Scientist: Which surface of this Rrf2 family transcriptional regulator from Verrucomicrobiota does the binder cover?

Colleague: A mostly helical patch with neighboring loops, where positive side chains surround exposed aromatic rings. Every structure and binding effect here is a prediction, as none of these binders has been made or tested.

Scientist: The target sequence is MRISRRAEYALRALLLIARDQEEKIHQIQELSERGNIPVKFLEQILLHLRNEGLLSSKRGVGGGYSLRKRPSDIAVLDIVELLDGPIAPLPCALERSADPCGCPDPLHCPLRPLMQQTREMIRDLFSSKTLQDLLDESRGEHALAFEI

The starting minibinder, 66 residues long, is SPLEEINARLERLMDSDELDEAAFERFFRAVRRLARRADPEEAAELWEYRDSARAFLEQEREARRN

This is the structural model for those sequences.
């Protein structure tokens, strides 16, 4: 199981925006350079995040993107599942198990309970971490003597 | 429109589980064909699509090398 490049780029961009929320509108060129994200992929990602209500945009000179939610209200899980869909180590881990898994007896598959448990463990971890938590952990790792 | 078509093709390249270099080559040819027939503003945007796809492809190649 692998988080997509799209989800990785989205998380990078959101963390850059969340890091300095004080009245700052973040331009695409800045985010592309600082996040090492190819600009046309970033454009698609930012538009998607705006359409989902996570970002606000402003057109014209001095325009760009800003967060519509506090970083403490945005879980990592929200972003990953928004962009990649439901997290599942195997398709049989999904609550809707209509997808073929190749198991001869899908109703009694011994792997399904393990895969479902694995999915829930990953979801629990990602839902327990917000963008603010990731920023705080990063700042703590590189902590300054005057941290609040 | 040509930009909408190229944007949709770029999205499919990004969403693919496997690196399909032939799909990137087809994308680059499509961009070149459209850019030759586009006005300067549209052509410049089409070239940005090409440059973004090149950067993405290089990142994917490096990641898959280990």

Take L10D/E60Y. The binder's Leu10, in helix 1, rests against the target's Lys40 and Phe41, while Glu60, in helix 3, pairs with target Arg5.

Colleague: That variant comes out far behind the starting design in the prediction, with no reliable pose. A charge beside Phe41 could be costly, as could losing the salt bridge.

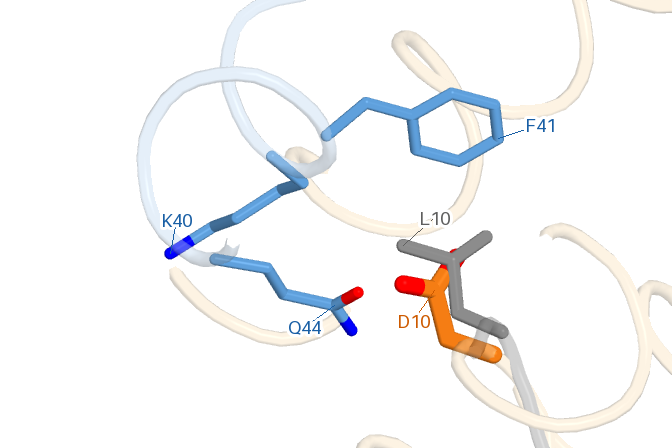
L10D near target Lys40, Phe41 and Gln44, overlaid on the earlier pose, with the old side chain gray, the new one orange and target residues blue. The close-ups each come from a single predicted structure, whose polar contacts are dashed; a bond that most other predictions lack is treated as absent in the text.

Scientist: What about E45Y/E48D? Both helix 3 glutamates form salt bridges with the target's Lys40, though they also lie near its Glu43.

Colleague: The prediction puts it behind, and its placement is uncertain. Tyrosine has no charge and aspartate has less reach, so either might loosen the hold on Lys40.

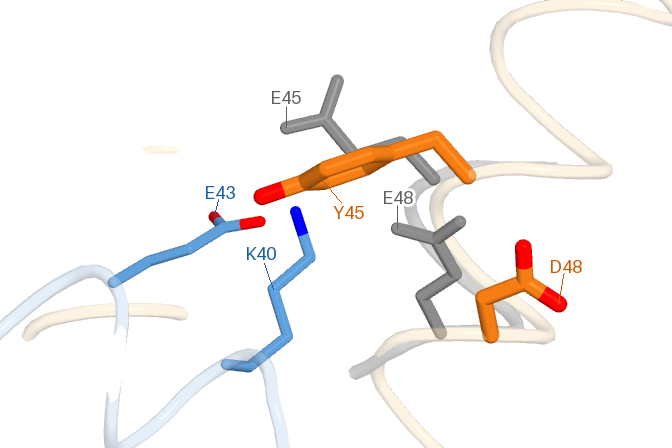
E45Y/E48D overlaid on the earlier pose, with target Lys40 and Glu43.

Scientist: And F56Y? Phe56, in helix 3, lies against the target's Arg5, Tyr9 and Phe41.

Colleague: It comes out behind, without a dependable pose. The added hydroxyl may be hard to accommodate among those side chains.

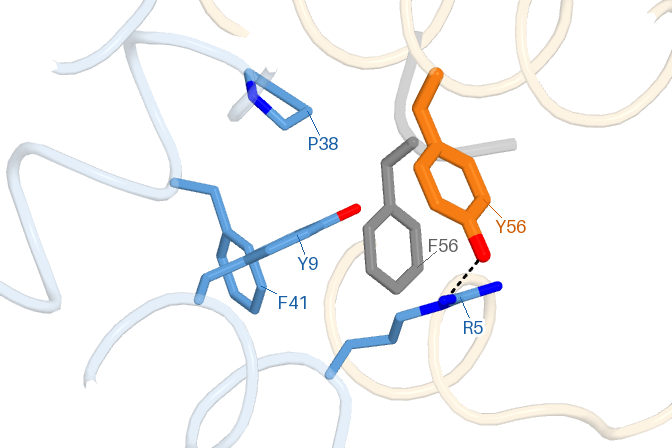
F56Y with target Arg5, Tyr9, Pro38 and Phe41.

Scientist: How does D15E/E45L fare? Asp15, in helix 1, pairs with target Arg6, and Glu45 with target Lys40.

Colleague: Far behind in the prediction, with no convincing placement. Glutamate keeps the charge at 15 but lengthens the side chain, while leucine removes the charge at 45. Either could be responsible.

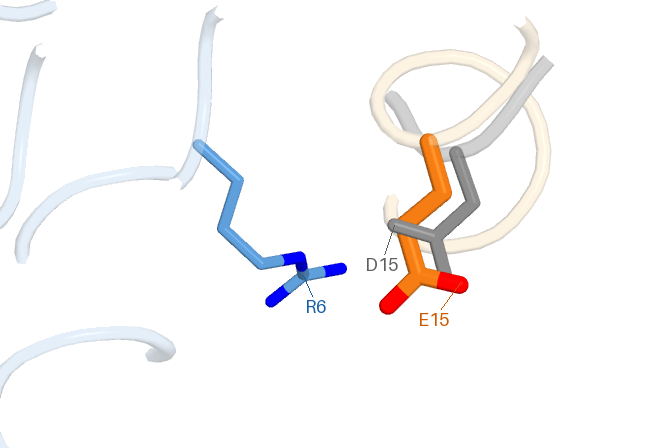
D15E overlaid on the earlier pose, with target Arg6.

Scientist: Consider S52A. Ser52, in helix 3, nestles against the target's Pro38 and Lys40 and hydrogen-bonds to the backbone of Val39 and Lys40.

Colleague: This one falls far behind, and the model cannot place it confidently. Alanine lacks only the hydroxyl, which suggests those backbone hydrogen bonds anchor the binder.

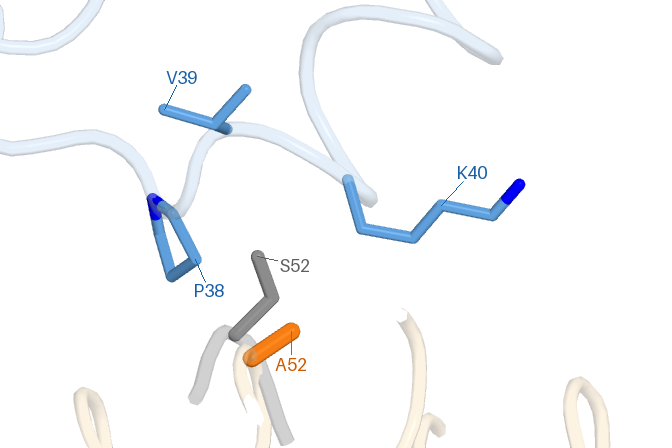
S52A with target Pro38, Val39 and Lys40.

Scientist: What does F56H do to the ring that meets target Arg5, Tyr9 and Phe41?

Colleague: The variant comes out behind. Histidine keeps those neighbors and adds a hydrogen bond to Tyr9, so a polar ring probably suits this spot less well than a hydrocarbon one.

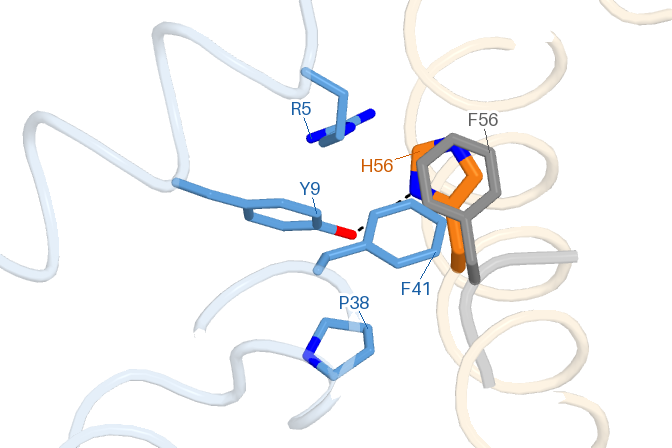
F56H with target Arg5, Tyr9, Pro38 and Phe41.

Scientist: And N7A/F56I? Asn7, in helix 1, contacts and hydrogen-bonds to the target's Gln44, while Phe56 sits by its aromatic rings.

Colleague: Behind in the prediction. Ala7 keeps only the backbone hydrogen bond, and Ile56 adds target Pro38 to the old neighbors. Helix 1 gains contacts with target Gln44 and Ile45, but Ser52 loses its bond to target Val39. The lost hydrogen bonds may outweigh the added packing.

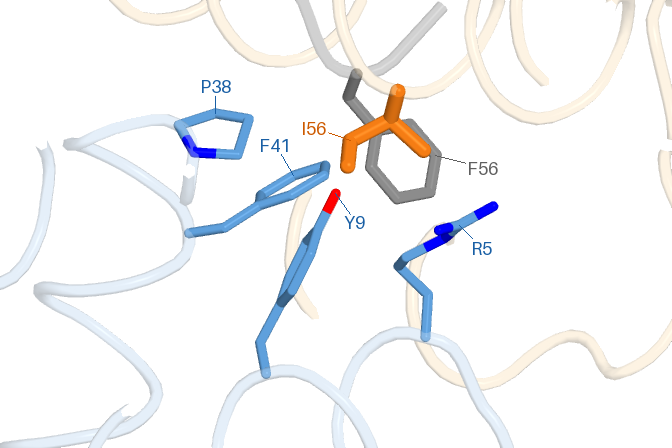
F56I with target Arg5, Tyr9, Pro38 and Phe41.

Scientist: Take Y49W/F56M. Tyr49, in helix 3, leans on target Lys40, and Phe56 on Arg5, Tyr9 and Phe41.

Colleague: The pair lands behind, with no trustworthy pose. Tryptophan's bulk or methionine's flexibility might be the cause.

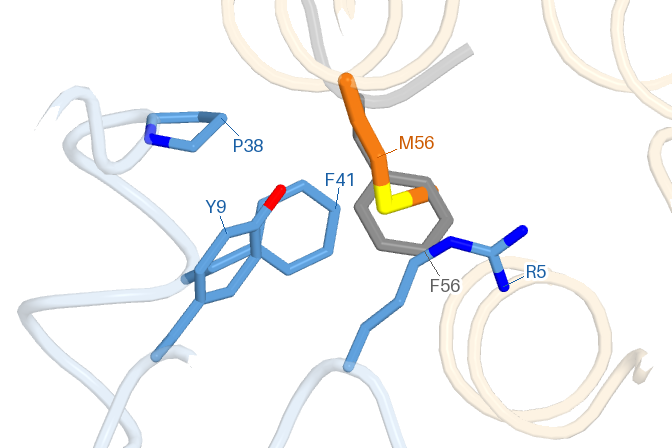
F56M with target Arg5, Tyr9, Pro38 and Phe41.

Scientist: What about A55V/F56L? Ala55 touches the target's Pro38, next to where Phe56 meets Tyr9 and Phe41.

Colleague: It comes out behind. Val55 still touches Pro38, but Leu56 misses Tyr9, and Asn7 loses its backbone bond to target Gln44. The fit may have shifted, though neither mutation can be singled out.

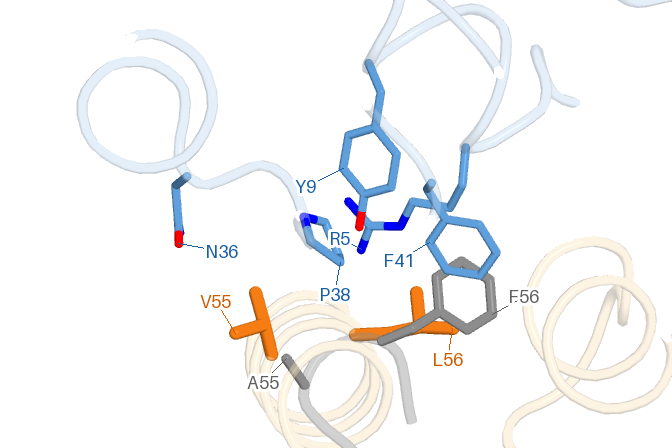
A55V/F56L with target Arg5, Tyr9, Asn36, Pro38 and Phe41.

Scientist: And A55Q alone, changing that alanine beside target Pro38?

Colleague: It comes out ahead in the prediction and becomes the best design so far. Gln55 keeps the Pro38 contact and hydrogen-bonds to the target's Asn36. A longer polar side chain seems well suited to reaching this loop.

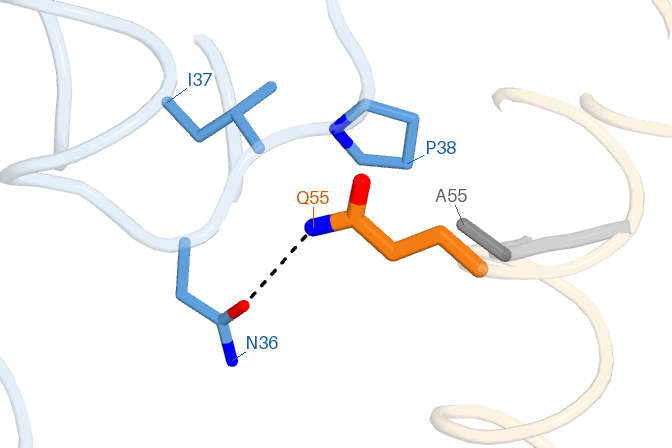
A55Q with target Asn36, Ile37 and Pro38.

Scientist: On that design, take L10A/R65A. Leu10 contacts target Lys40 and Phe41, while Arg65, at the end of helix 3, has no lasting target contact.

Colleague: The prediction puts it ahead, so both mutations stay. Ala10 touches only Phe41, which Ser52 now meets too, and Ala65 remains off the interface. A smaller residue may allow a closer fit, or dropping an arginine may help against this positive surface.

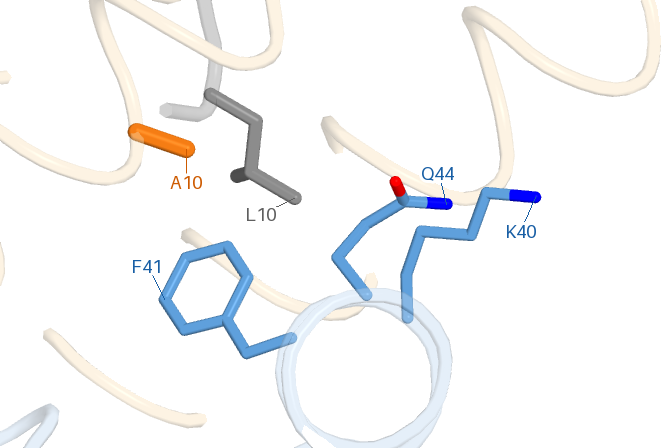
L10A with target Lys40, Phe41 and Gln44.

Scientist: How about E48N? Glu48 lies along target Lys40 and pairs with its charge, close to target Glu43.

Colleague: It trails the best design so far in the prediction. Asn48 still touches Lys40, but without the salt bridge. That attraction apparently outweighs any repulsion from Glu43.

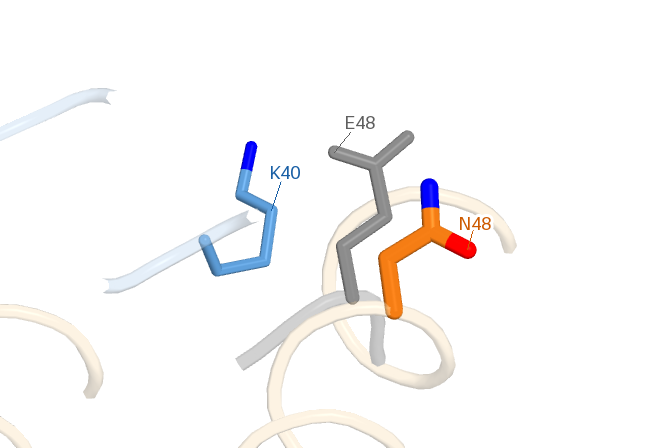
E48N with target Lys40.

Scientist: And A63R? Ala63, late in helix 3, makes no consistent contact with the target.

Colleague: That comes out ahead and is carried forward. Arg63 lies against target Arg5 and forms a salt bridge with Glu8. The new pairing probably compensates for being near the positive Arg5 and Arg12.

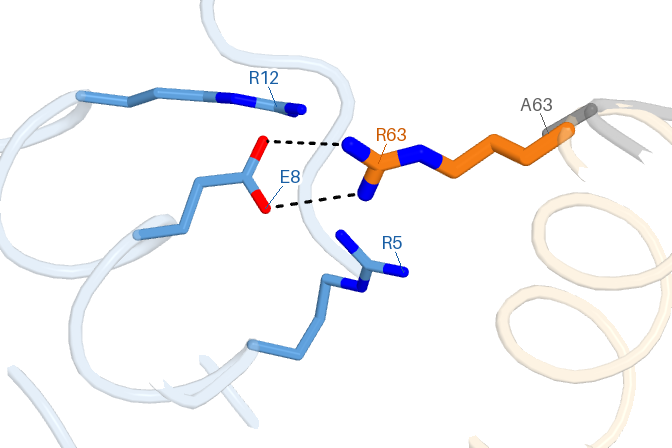
A63R with target Arg5, Glu8 and Arg12.

Scientist: Consider S52D/R63W. Ser52 touches target Pro38 and bonds to the Lys40 backbone, and Arg63 pairs with target Glu8.

Colleague: The variant drops far behind in the prediction, with no reliable placement. Aspartate may fit poorly in the serine's snug site, and tryptophan cannot make the salt bridge. Their effects can't be separated.

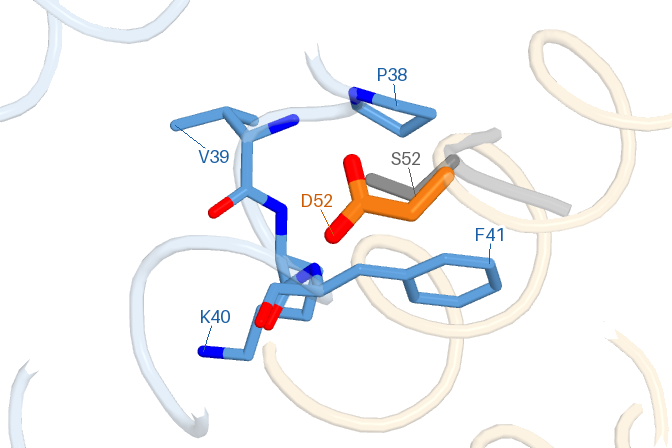
S52D overlaid on the earlier pose, with target Pro38, Val39, Lys40 and Phe41.

Scientist: What about E11D/A53D? Glu11, in helix 1, pairs with target Arg6, and Ala53, in helix 3, just grazes target Phe41.

Colleague: Far behind, and the pose is uncertain. A charge at 53 may be unwelcome beside Phe41, and aspartates also tend to destabilize helices.

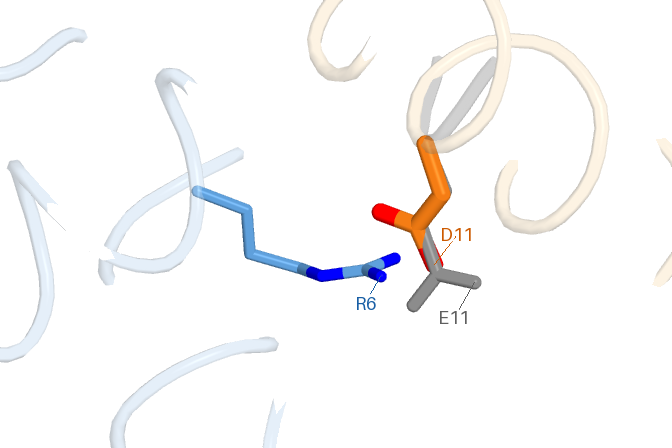
E11D overlaid on the earlier pose, with target Arg6.

Scientist: Take E11L/F56L. Glu11 has that salt bridge to target Arg6, and Phe56 contacts Arg5, Tyr9 and Phe41.

Colleague: It comes out ahead in the prediction, becoming the best design so far. Leu11 rests on target Gln44, Leu56 keeps the phenylalanine's neighbors, and Gln59 gains packing against target Tyr9. Arg63 stops packing against target Arg5 and is no longer near Arg12. Better nonpolar packing may explain it, but F56L also appeared in a variant that fell behind, so it can't take the credit alone.

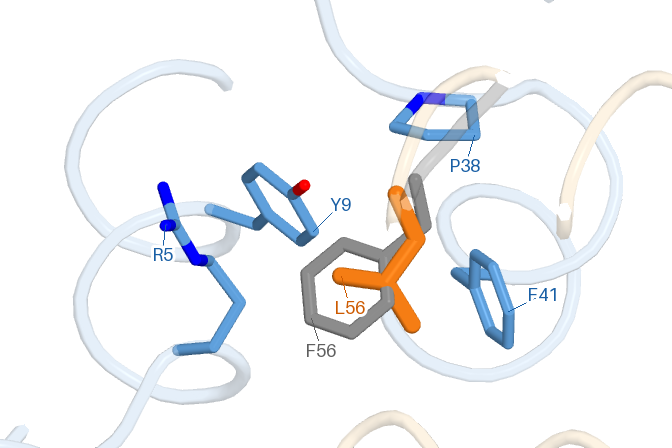
F56L with target Arg5, Tyr9, Pro38 and Phe41.

Scientist: And L56V, changing the leucine now against target Arg5, Tyr9 and Phe41?

Colleague: The prediction places it behind. Val56 touches Arg5 and Pro38 but neither aromatic ring, so it is probably too short. Helix 1 rearranges its contacts too, gaining backbone bonds to target Arg5 while Ala10 leaves Phe41 and Met14 loses packing on Arg5 and Arg6.

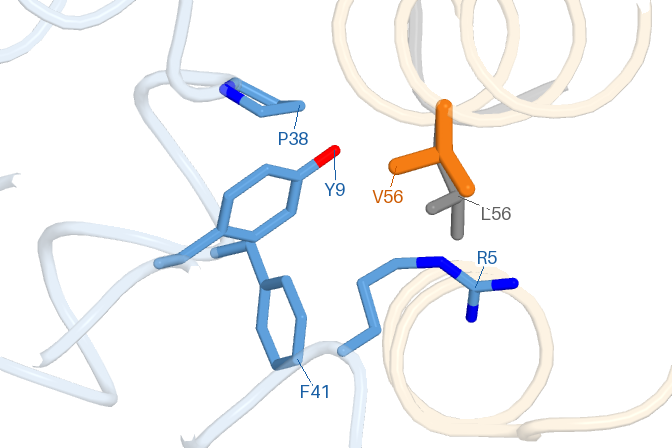
L56V with target Arg5, Tyr9, Pro38 and Phe41.

Scientist: What about E45R/R63F? Glu45 pairs with target Lys40, and Arg63 with Glu8, near the target's Arg2 and Arg5.

Colleague: It comes out about level in the prediction and isn't kept. Arg45 only brushes Lys40, Phe63 rests on Arg2, and Glu60 gains a salt bridge to Arg2. Those gains may offset the lost pairings.

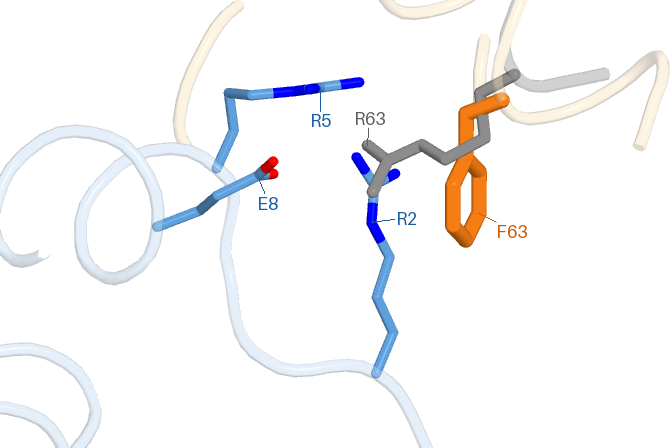
R63F with target Arg2, Arg5 and Glu8.

Scientist: Which design is best overall?

Colleague: The one carrying L10A/E11L/A55Q/F56L/A63R/R65A. It comes out far ahead of the start in the prediction, with a confidently modelled interface.

Its sequence is SPLEEINARALRLMDSDELDEAAFERFFRAVRRLARRADPEEAAELWEYRDSARQLLEQERERRAN

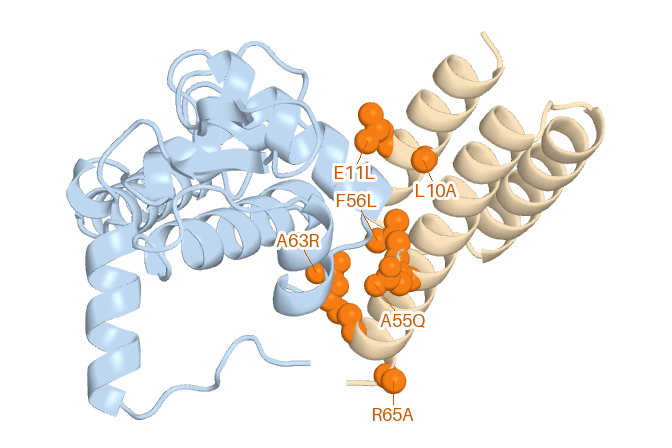
The final complex, with the target pale blue, the binder pale orange and side chains that differ from the start as orange spheres.

Scientist: So what does this target want from a binder?

Colleague: The predictions favor a small hydroxyl at binder position 52, bonding to the backbone of target Val39 and Lys40. Around it they favor a nonpolar center, with Ala10, Met14 and Leu56 against target Phe41, and Leu11 beside Asn7 on target Gln44. Position 56 appears to need enough reach to meet both Tyr9 and Phe41.

At the edge, the favored design has acids facing the target's positive residues: Glu48 and Glu45 at Lys40, Asp15 at Arg6 and Glu60 at Arg5. Only Glu48's contribution is isolated, and Glu45 may be replaceable. Glutamines at 55 and 59 meet the loop around target Asn36 and Pro38, with Gln59 making the hydrogen bonds in the final model, and Arg63 reaches target Glu8.

The predictions argue against removing the hydroxyl at 52, neutralizing 48, or putting a polar ring or short valine at 56. Aspartate near target Phe41 also looks risky, though that evidence comes only from paired mutations.